# Nanobody variants against a Nitrospira BamD-like protein

The target is the outer membrane lipoprotein BamD-like domain-containing protein from Nitrospira.

Target sequence: MKTARLVLCALCITVLFGCSDKAKELLETAAFEESQSNFPHALEIYQELARTYPESREGEIARARIADLKSRQ

Starting nanobody, numbered sequentially rather than by an antibody scheme: ELQLVESGGGLVQAGGSLTVSCAASGFDFRNAYLGWSRQAPGKERELVAYIIYNDITFYEDTVKGRFTISRDNAKNTLYLQMNSLKPEDTAMYYCARRSGPGAPYDYWGQGTQVTVSG

The predicted pose of the binder on its target:
């Protein structure tokens, strides 16, 4: 019983932290596309980031970039 | 030609602050992925902070809250403000550039020494 509970808690902890690298990767990729003036593709990636990781720091940044890019149309 | 020249290192007492600078030329500075690495004696070089397009910043956990990376696009200069310095921050600090996401850092400066005494 104790070992099963410890394993479950460890798995929950790793699941909670394992998503941060993907959010960072999406942000870096979207920012790169934006720096190259590939605005439609940058916007697409920012939107994926904001939808997939809405509670993350990266998701907050993505929402701000989406708003800015759309306002420049 | 591509150049990265670090400066501003020195001896600082523990708890103190220091800012190191990196003068850059020969590439599109504003859009570049730039970072600071450090290498302590007998240790591997480790990335401590980087900055990407729109000045989005990332920090290694051991320096988060103490170090601030920034840049001045008008001066083509990258900065690392280091506060609350500890002896374990003693290292050669290198400015670095990479071509994009997923790419390795492909150009490095010569480094500037930061020494933190207890």
């Amino acid at each position: 019983m104790k070992t099963a509970r410890l394993v479950l808690c460890a798995l929950c902890i790793t699941v909670l932290f394992g998503c941060s690298d993907k959010a960072k990767e999406l942000l870096e990729t979207a920012a790169f596309e934006e720096s190259q003036s590939n605005f439609p593709h940058a916007l697409e990636i920012y939107q994926e980031l904001a939808r997939t990781y809405p509670e993350s720091r990266e998701g907050e940044i993505a929402r701000a970039r989406i708003a800015d890019l759309k306002s420049r149309q | 030609e591509l150049q990265l020249v670090e400066s501003g290192g020195g001896l600082v007492q523990a708890g103190g602050s220091l800012t190191v600078s990196c003068a850059a030329s020969g590439f599109d500075f504003r859009n570049a992925y730039l970072g600071w690495s450090r290498q302590a004696p007998g240790k591997e070089r480790e990335l401590v902070a980087y900055i990407i397009y729109n000045d989005i910043t990332f920090y290694e956990d051991t320096v988060k809250g103490r170090f601030t990376i920034s840049r001045d696009n008008a001066k083509n200069t990258l900065y690392l403000q280091m506060n609350s310095l500890k002896p374990e921050d003693t290292a050669m600090y290198y400015c670095a550039r990479r071509s994009g996401p997923g790419a390795p850092y492909d150009y490095w400066g010569q480094g500037t020494q930061v020494t933190v005494s207890g």

Every structure and effect described here is a computed prediction, and none has been confirmed by experiment.

## Variant 1: p.Pro101Arg

Should we expect p.Pro101Arg, in the binder's CDR3, to leave binding intact or change it?

Result: Change it, with binding predicted to worsen. In the starting design, Pro101 rests against Glu28, Thr29 and Phe32 on a target helix. With arginine the binder cannot be placed reliably, so we can only infer that a long, charged side chain suits this spot less than a compact ring. The starting design remains the baseline.

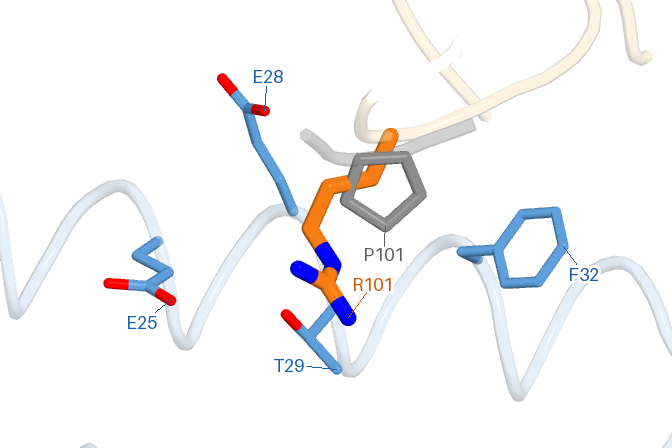
The p.Pro101Arg site, with the old side chain in gray, the new one in orange, and target Glu28, Thr29 and Phe32 in blue. The close-ups each come from a single predicted structure, whose polar contacts are dashed; the text goes by what most predictions agree on, which may be fewer bonds.

## Variant 2: p.Ser99Gly and p.Pro101Thr

In which direction do p.Ser99Gly and p.Pro101Thr together shift predicted affinity?

Result: Downward; affinity is expected to drop. In the baseline's CDR3, Ser99 only grazes target Phe32, while Pro101 sits against it. The variant's binding geometry is uncertain. Adding glycine and removing proline could each loosen the loop, but their effects cannot be separated here.

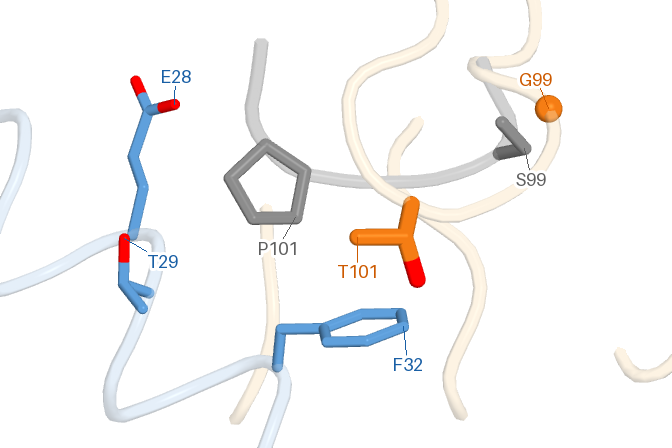
The p.Pro101Thr and p.Ser99Gly variant laid onto the baseline's pose, beside target Glu28, Thr29 and Phe32.

## Variant 3: p.Tyr33Lys and p.Asn54Lys

Would a binder carrying p.Tyr33Lys in CDR1 and p.Asn54Lys in CDR2 be expected to lose grip?

Result: No, its predicted grip stays about the same. Binder Tyr33 lies against target Phe32 and hydrogen-bonds to the backbone of Glu28 and Phe32; Lys33 trades this for a salt bridge to Glu28. Binder Asn54 skims target Glu34 and Arg65, whereas Lys54 presses on Arg65, near the like charges of Arg65 and Arg72. Binder Phe58 and Pro101 also lose contact with Glu28. Gains and losses may cancel, and neither substitution is kept.

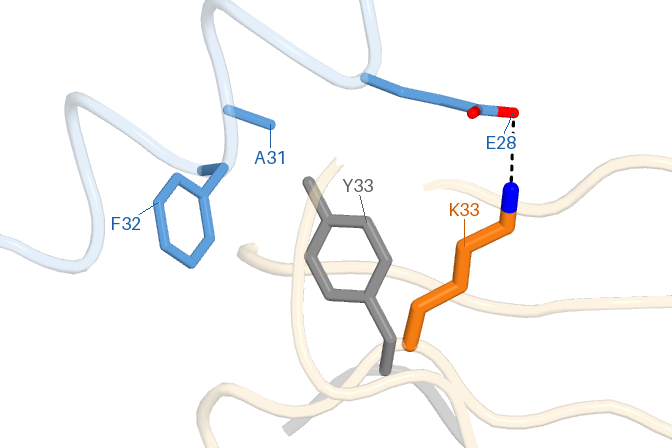
The p.Tyr33Lys site with target Glu28, Ala31 and Phe32.

## Variant 4: p.Tyr33Phe

Does p.Tyr33Phe enhance predicted affinity over the baseline?

Result: Yes, modelled affinity is greatly enhanced. Without the hydroxyl, the hydrogen bonds to the target backbone disappear, and the ring lies against target Glu28 as well as Phe32. Binder Phe58 loses its contact with Glu28. Backbone groups within a helix generally have hydrogen-bond partners already, so burying a hydroxyl there may cost more than it returns. This variant becomes the baseline.

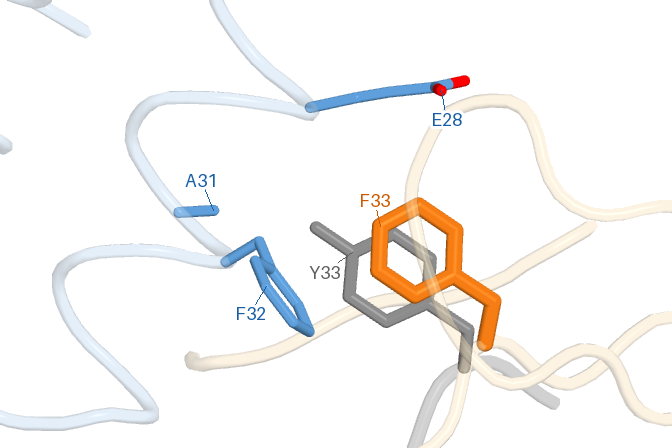
The p.Tyr33Phe site with target Glu28, Ala31 and Phe32.

## Variant 5: p.Thr57Asn and p.Phe58Met

Should we expect the CDR2 pair p.Thr57Asn and p.Phe58Met to preserve binding or alter it?

Result: Alter it, with predicted binding much worse. The backbone of binder Thr57 hydrogen-bonds to target Arg57, and Phe58 covers target Lys24 and Leu27. No dependable arrangement emerges for the variant. Losing threonine's branched shape, the aromatic ring or both could be responsible.

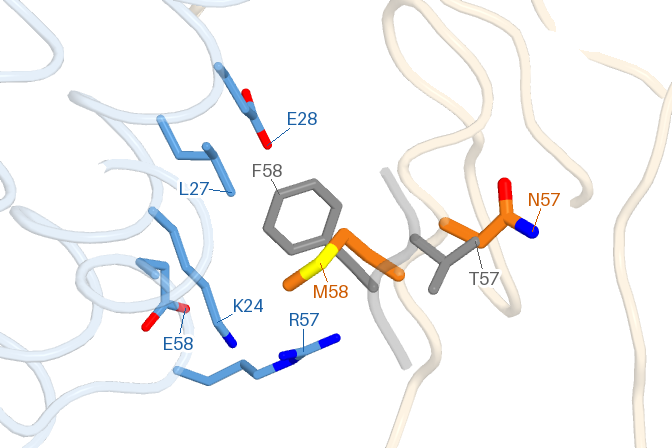
The p.Phe58Met and p.Thr57Asn sites with target Lys24, Leu27, Glu28 and Arg57.

## Variant 6: p.Tyr53Asn

Which way does p.Tyr53Asn, in CDR2, move predicted affinity?

Result: Downward; a steep drop is expected. The ring of binder Tyr53 spreads over target Ala31, Glu34 and Ser35. Asparagine is smaller and more polar, and probably replaces that surface poorly, although the modelled complex is too uncertain to show its contacts.

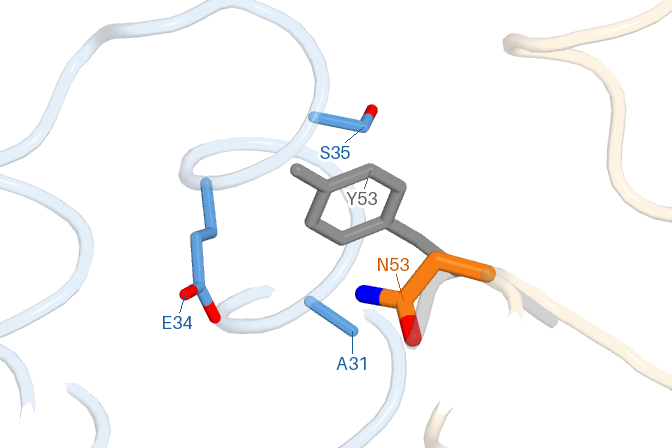
The p.Tyr53Asn site with target Ala31, Glu34 and Ser35.

## Variant 7: p.Tyr53Phe

If the p.Tyr53Phe variant were made, would we expect its grip to loosen?

Result: No, its computed grip is about the same. Phenylalanine meets target Ala31, Glu34 and Ser35 just as tyrosine does, suggesting that the hydroxyl matters little at this position. The baseline keeps Tyr53.

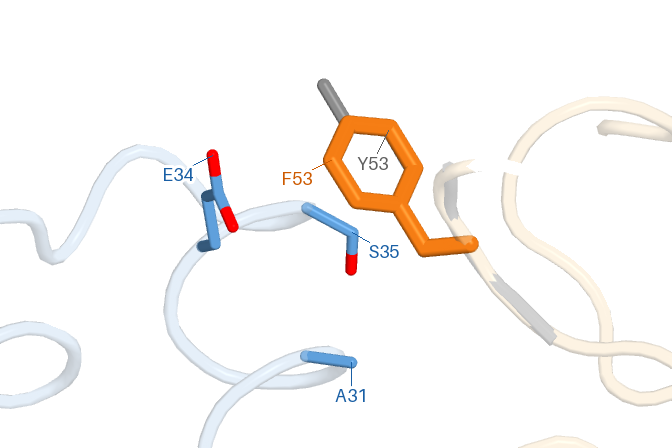
The p.Tyr53Phe site with target Ala31, Glu34 and Ser35.

## Variant 8: p.Tyr53Pro and p.Ser99Val

Does combining p.Tyr53Pro with p.Ser99Val raise modelled affinity above the baseline's?

Result: Yes, predicted affinity is enhanced. Binder Pro53 stays against target Ala31 and Ser35 but no longer reaches Glu34. Val99, like the serine before it, only brushes target Phe32. These contacts do not explain the gain. Either substitution might steady its loop, but neither can take the credit alone. Both enter the baseline.

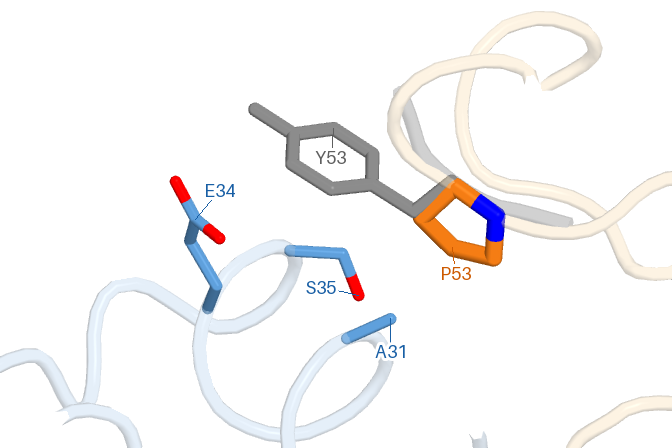
The p.Tyr53Pro site with target Ala31, Glu34 and Ser35.

## Variant 9: p.Gly100Phe and p.Pro101His

Are p.Gly100Phe and p.Pro101His, neighbours in CDR3, expected to leave binding intact or change it?

Result: Change it, and much for the worse in the prediction. Binder Gly100 hardly reaches target Phe32, while Phe100 lies against it. His101 keeps proline's contacts with target Glu28 and Thr29 and adds a hydrogen bond to Thr29, but gives up Phe32. The glycine and proline may support a turn that matters more than the added interactions.

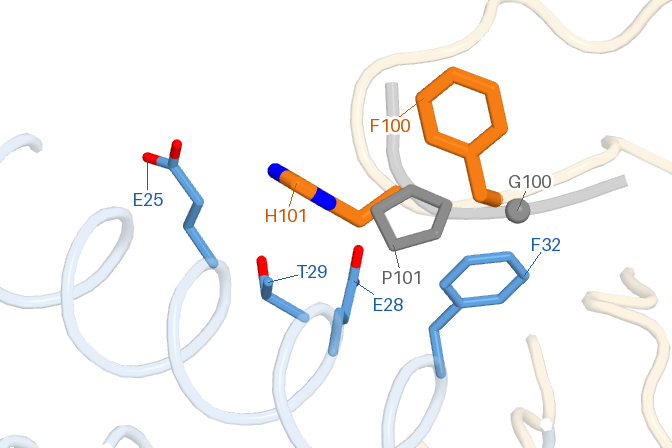
The p.Pro101His and p.Gly100Phe sites with target Glu28, Thr29 and Phe32.

## Variant 10: p.Ile56Met

In which direction does p.Ile56Met, in CDR2, shift computed affinity?

Result: Downward; affinity is predicted to fall sharply. Binder Ile56 nestles against target Leu27 and Ile61. Methionine keeps these partners and extends to Arg65, but contacts shift elsewhere. Binder Ile52 leaves target Glu28, Pro53 exchanges target Ala31 for Phe32, and Asn31 trades contact with target Ser35 for a hydrogen bond to Gln36. Binder Lys64 also approaches the like-charged target Arg57. The longer side chain appears to disturb how the binder is seated.

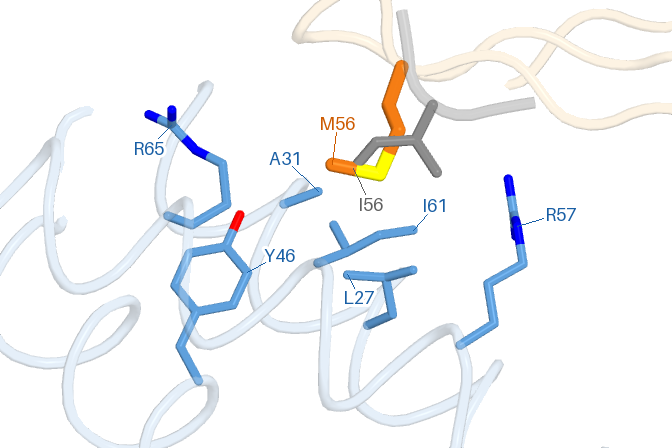
The p.Ile56Met site with target Leu27, Arg57, Ile61 and Arg65.

## Variant 11: p.Pro53Asn

Would p.Pro53Asn be expected to cost the binder its grip?

Result: Yes, its predicted grip loosens greatly. Asn53 retains proline's contacts with target Ala31 and Ser35 and adds a hydrogen bond to the Ala31 backbone, so lost contacts are not the explanation. Asparagine has now fared badly in place of both tyrosine and proline, which suggests that this patch prefers a ring's nonpolar surface to a polar amide.

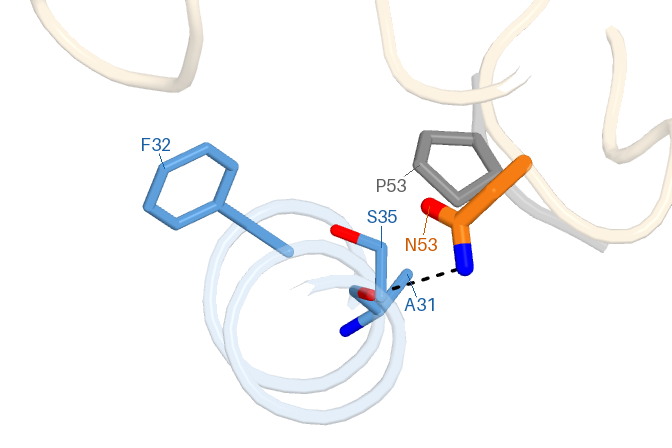
The p.Pro53Asn site with target Ala31, Phe32 and Ser35.

## Variant 12: p.Ile52Phe

Does p.Ile52Phe, in CDR2, show higher predicted affinity than the baseline?

Result: No, computed affinity is greatly diminished. Binder Ile52 fits against target Glu28 and Ala31. A bulky phenyl ring may not have room so close to the helix, but the variant cannot be positioned with enough certainty to check.

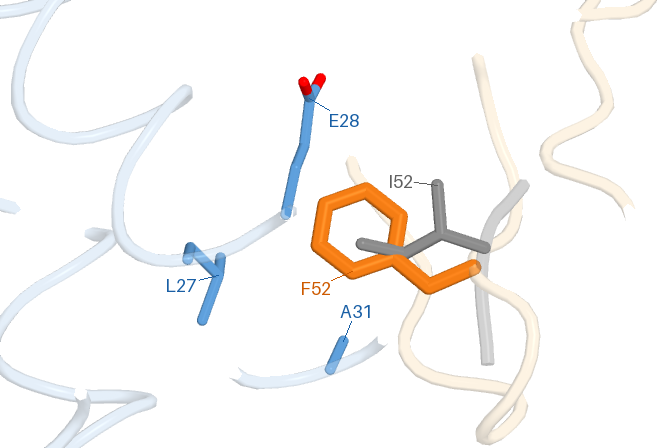
The p.Ile52Phe site with target Leu27, Glu28 and Ala31.

## Variant 13: p.Thr57Gly

Should we expect p.Thr57Gly to leave binding as it is, or change it?

Result: Change it, with far weaker binding predicted. The hydrogen bond to target Arg57 comes from the binder's backbone and survives with glycine, so the contacts leave the loss unexplained. Threonine's branched side chain may help hold this stretch of CDR2 in shape, where glycine allows much more freedom.

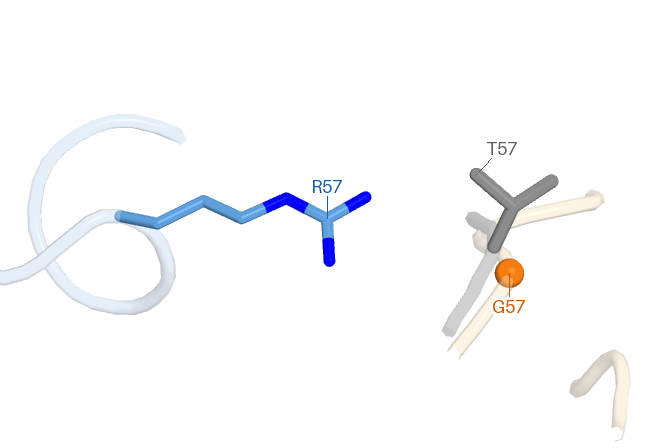
The p.Thr57Gly site with target Arg57.

## Variant 14: p.Pro101Met

Which way does predicted affinity move with p.Pro101Met?

Result: Downward; a large drop is expected. Methionine touches target Glu28, Thr29 and Phe32, as proline does. Since arginine also fares worse here, the likely advantage of proline is its compact shape or its restraint of the backbone, which neither flexible side chain supplies.

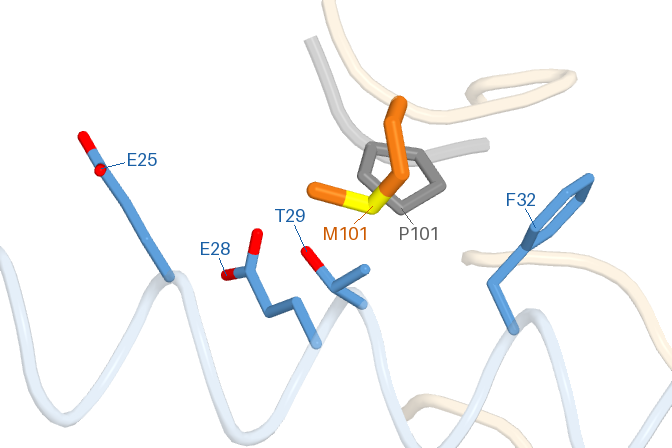
The p.Pro101Met site with target Glu28, Thr29 and Phe32.

## Variant 15: p.Phe58Val

If the p.Phe58Val variant were made, would its expected grip weaken?

Result: Yes, its modelled grip is much looser. Binder Phe58 spans target Lys24 and Leu27, whereas valine reaches only Lys24. Binder Ile52 picks up contact with Leu27, but this apparently cannot make up for the ring's broad surface.

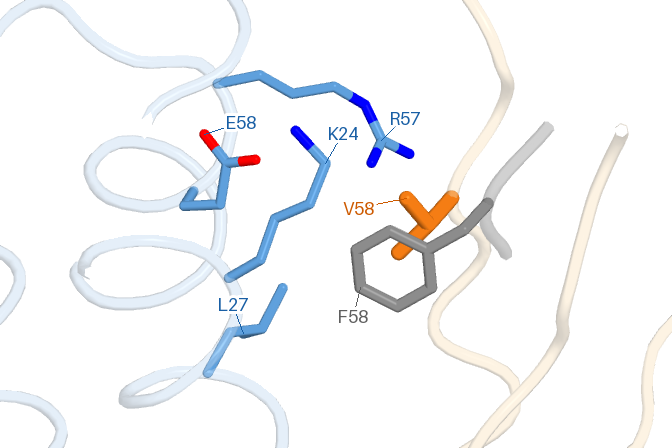
The p.Phe58Val site with target Lys24, Leu27, Arg57 and Glu58.

## Variant 16: p.Asn31Gln

Does p.Asn31Gln, in CDR1, improve on the baseline's predicted affinity?

Result: No, expected affinity is diminished. Binder Asn31 rests on target Ser35. The longer glutamine keeps that contact and adds hydrogen bonds to the Ser35 backbone and to target Gln36, while binder Pro53 comes away from target Ala31. Hydrogen bonds that compete with water often add little, and here they may not repay the lost packing.

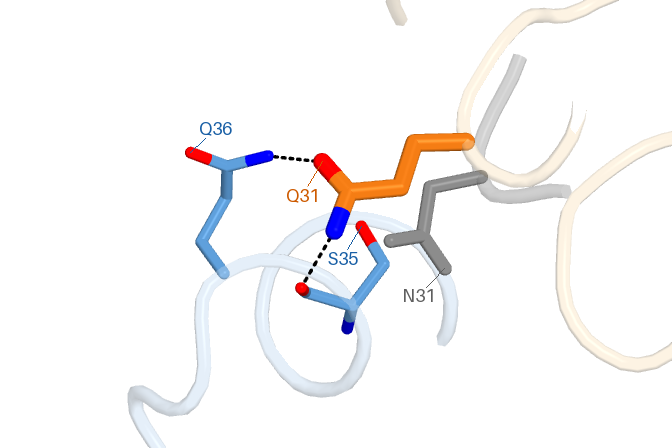
The p.Asn31Gln site with target Ser35 and Gln36.

## Variant 17: p.Arg98Lys

Is p.Arg98Lys, in CDR3, expected to preserve binding or change it?

Result: Change it, with predicted binding far worse. Both side chains form a salt bridge with target Glu28, so the contact alone does not account for the difference. Arginine's flat guanidinium group may engage the carboxylate with better reach and geometry than lysine's amine.

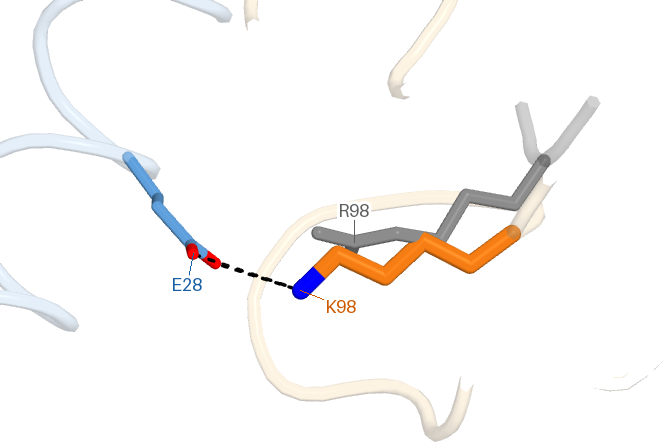
The p.Arg98Lys site with target Glu28.

## Variant 18: p.Asn54Phe

In which direction does p.Asn54Phe shift modelled affinity?

Result: Upward; affinity is predicted to rise. In the current baseline, binder Asn54 hydrogen-bonds to target Glu34. Phenylalanine gives up that bond and lies across target Ala31, Glu34, Ser35 and Arg65. Even charged residues offer nonpolar carbon along their side chains, and covering this wider surface plausibly outweighs the lost bond. The substitution joins the baseline.

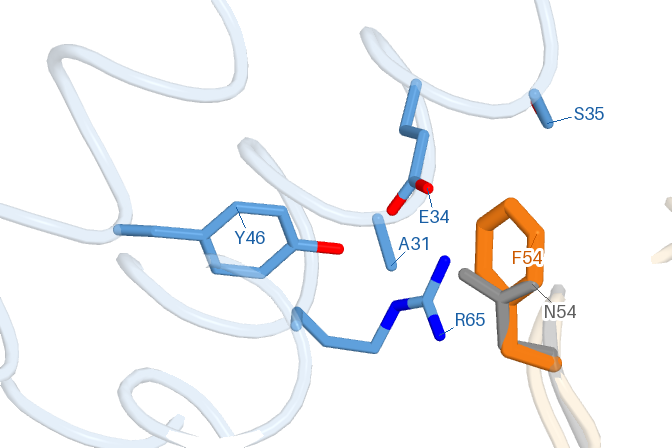
The p.Asn54Phe site with target Ala31, Glu34, Ser35 and Arg65.

## Variant 19: p.Phe54Val and p.Pro101Leu

Would a binder with p.Phe54Val and p.Pro101Leu be expected to lose grip?

Result: Yes, its predicted grip loosens greatly. Binder Val54 still meets target Glu34 and Arg65 but falls short of Ala31 and Ser35. Leu101 keeps proline's partners, and binder Tyr50 stops packing against target Glu28. Reduced coverage at position 54 and the loss of proline could both contribute, and neither substitution is kept.

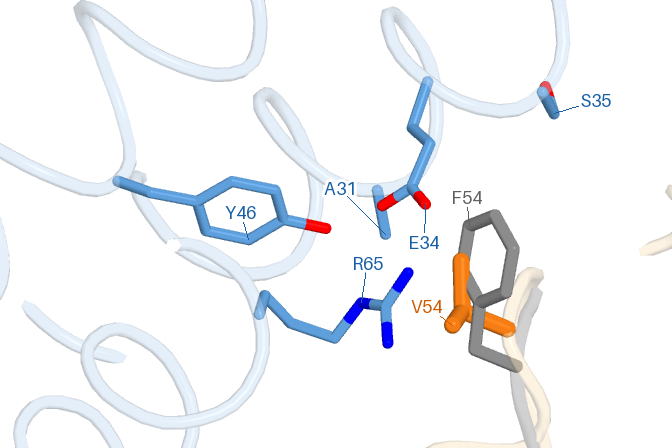
The p.Phe54Val site with target Ala31, Glu34, Ser35 and Arg65.

## The final design

The best design is variant 18, which carries p.Tyr33Phe, p.Tyr53Pro, p.Asn54Phe and p.Ser99Val. It is predicted to bind far better than the starting nanobody, and its interface is modelled with confidence.

Final sequence: ELQLVESGGGLVQAGGSLTVSCAASGFDFRNAFLGWSRQAPGKERELVAYIIPFDITFYEDTVKGRFTISRDNAKNTLYLQMNSLKPEDTAMYYCARRVGPGAPYDYWGQGTQVTVSG

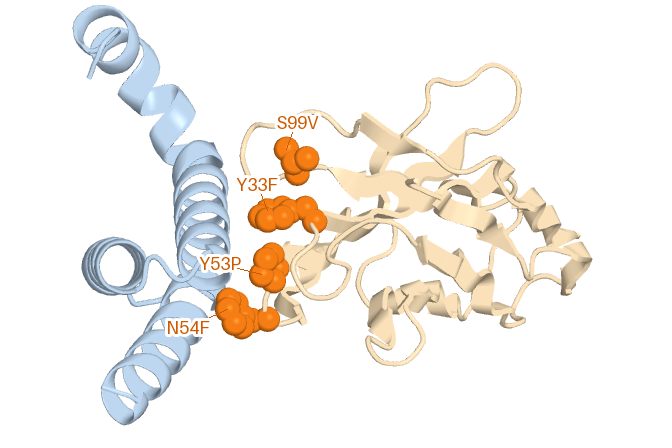
The whole final complex, with the target in pale blue, the binder in pale orange, and side chains that differ from the start as orange spheres.

## What this target wants from a binder

The predictions favor closely fitted nonpolar side chains along the target's helical surface. Binder position 33 does best with phenylalanine against target Glu28 and Phe32, and position 54 with phenylalanine spanning target Ala31, Glu34, Ser35 and Arg65. Position 53 accepts tyrosine, phenylalanine or proline, although the gain with proline is seen only together with Val99. Isoleucine is preferred at binder positions 52 and 56, an aromatic ring at 58 beside target Lys24, and proline at 101 against target Glu28, Thr29 and Phe32.

Among the polar contacts, the favored design holds target Glu28 with a salt bridge from binder Arg98 and a hydrogen bond from binder Tyr50, a position not varied here. Binder Thr57 makes a backbone hydrogen bond to target Arg57, and the short Asn31 rests on target Ser35.

The predictions argue against asparagine at binder position 53, longer or bulkier replacements at 31, 52 and 56, glycine at 57, valine at 58, lysine at 98, and replacing Pro101. Keeping the same partners or adding a hydrogen bond does not ensure that predicted binding holds, and side-chain fit and loop shape appear to matter more.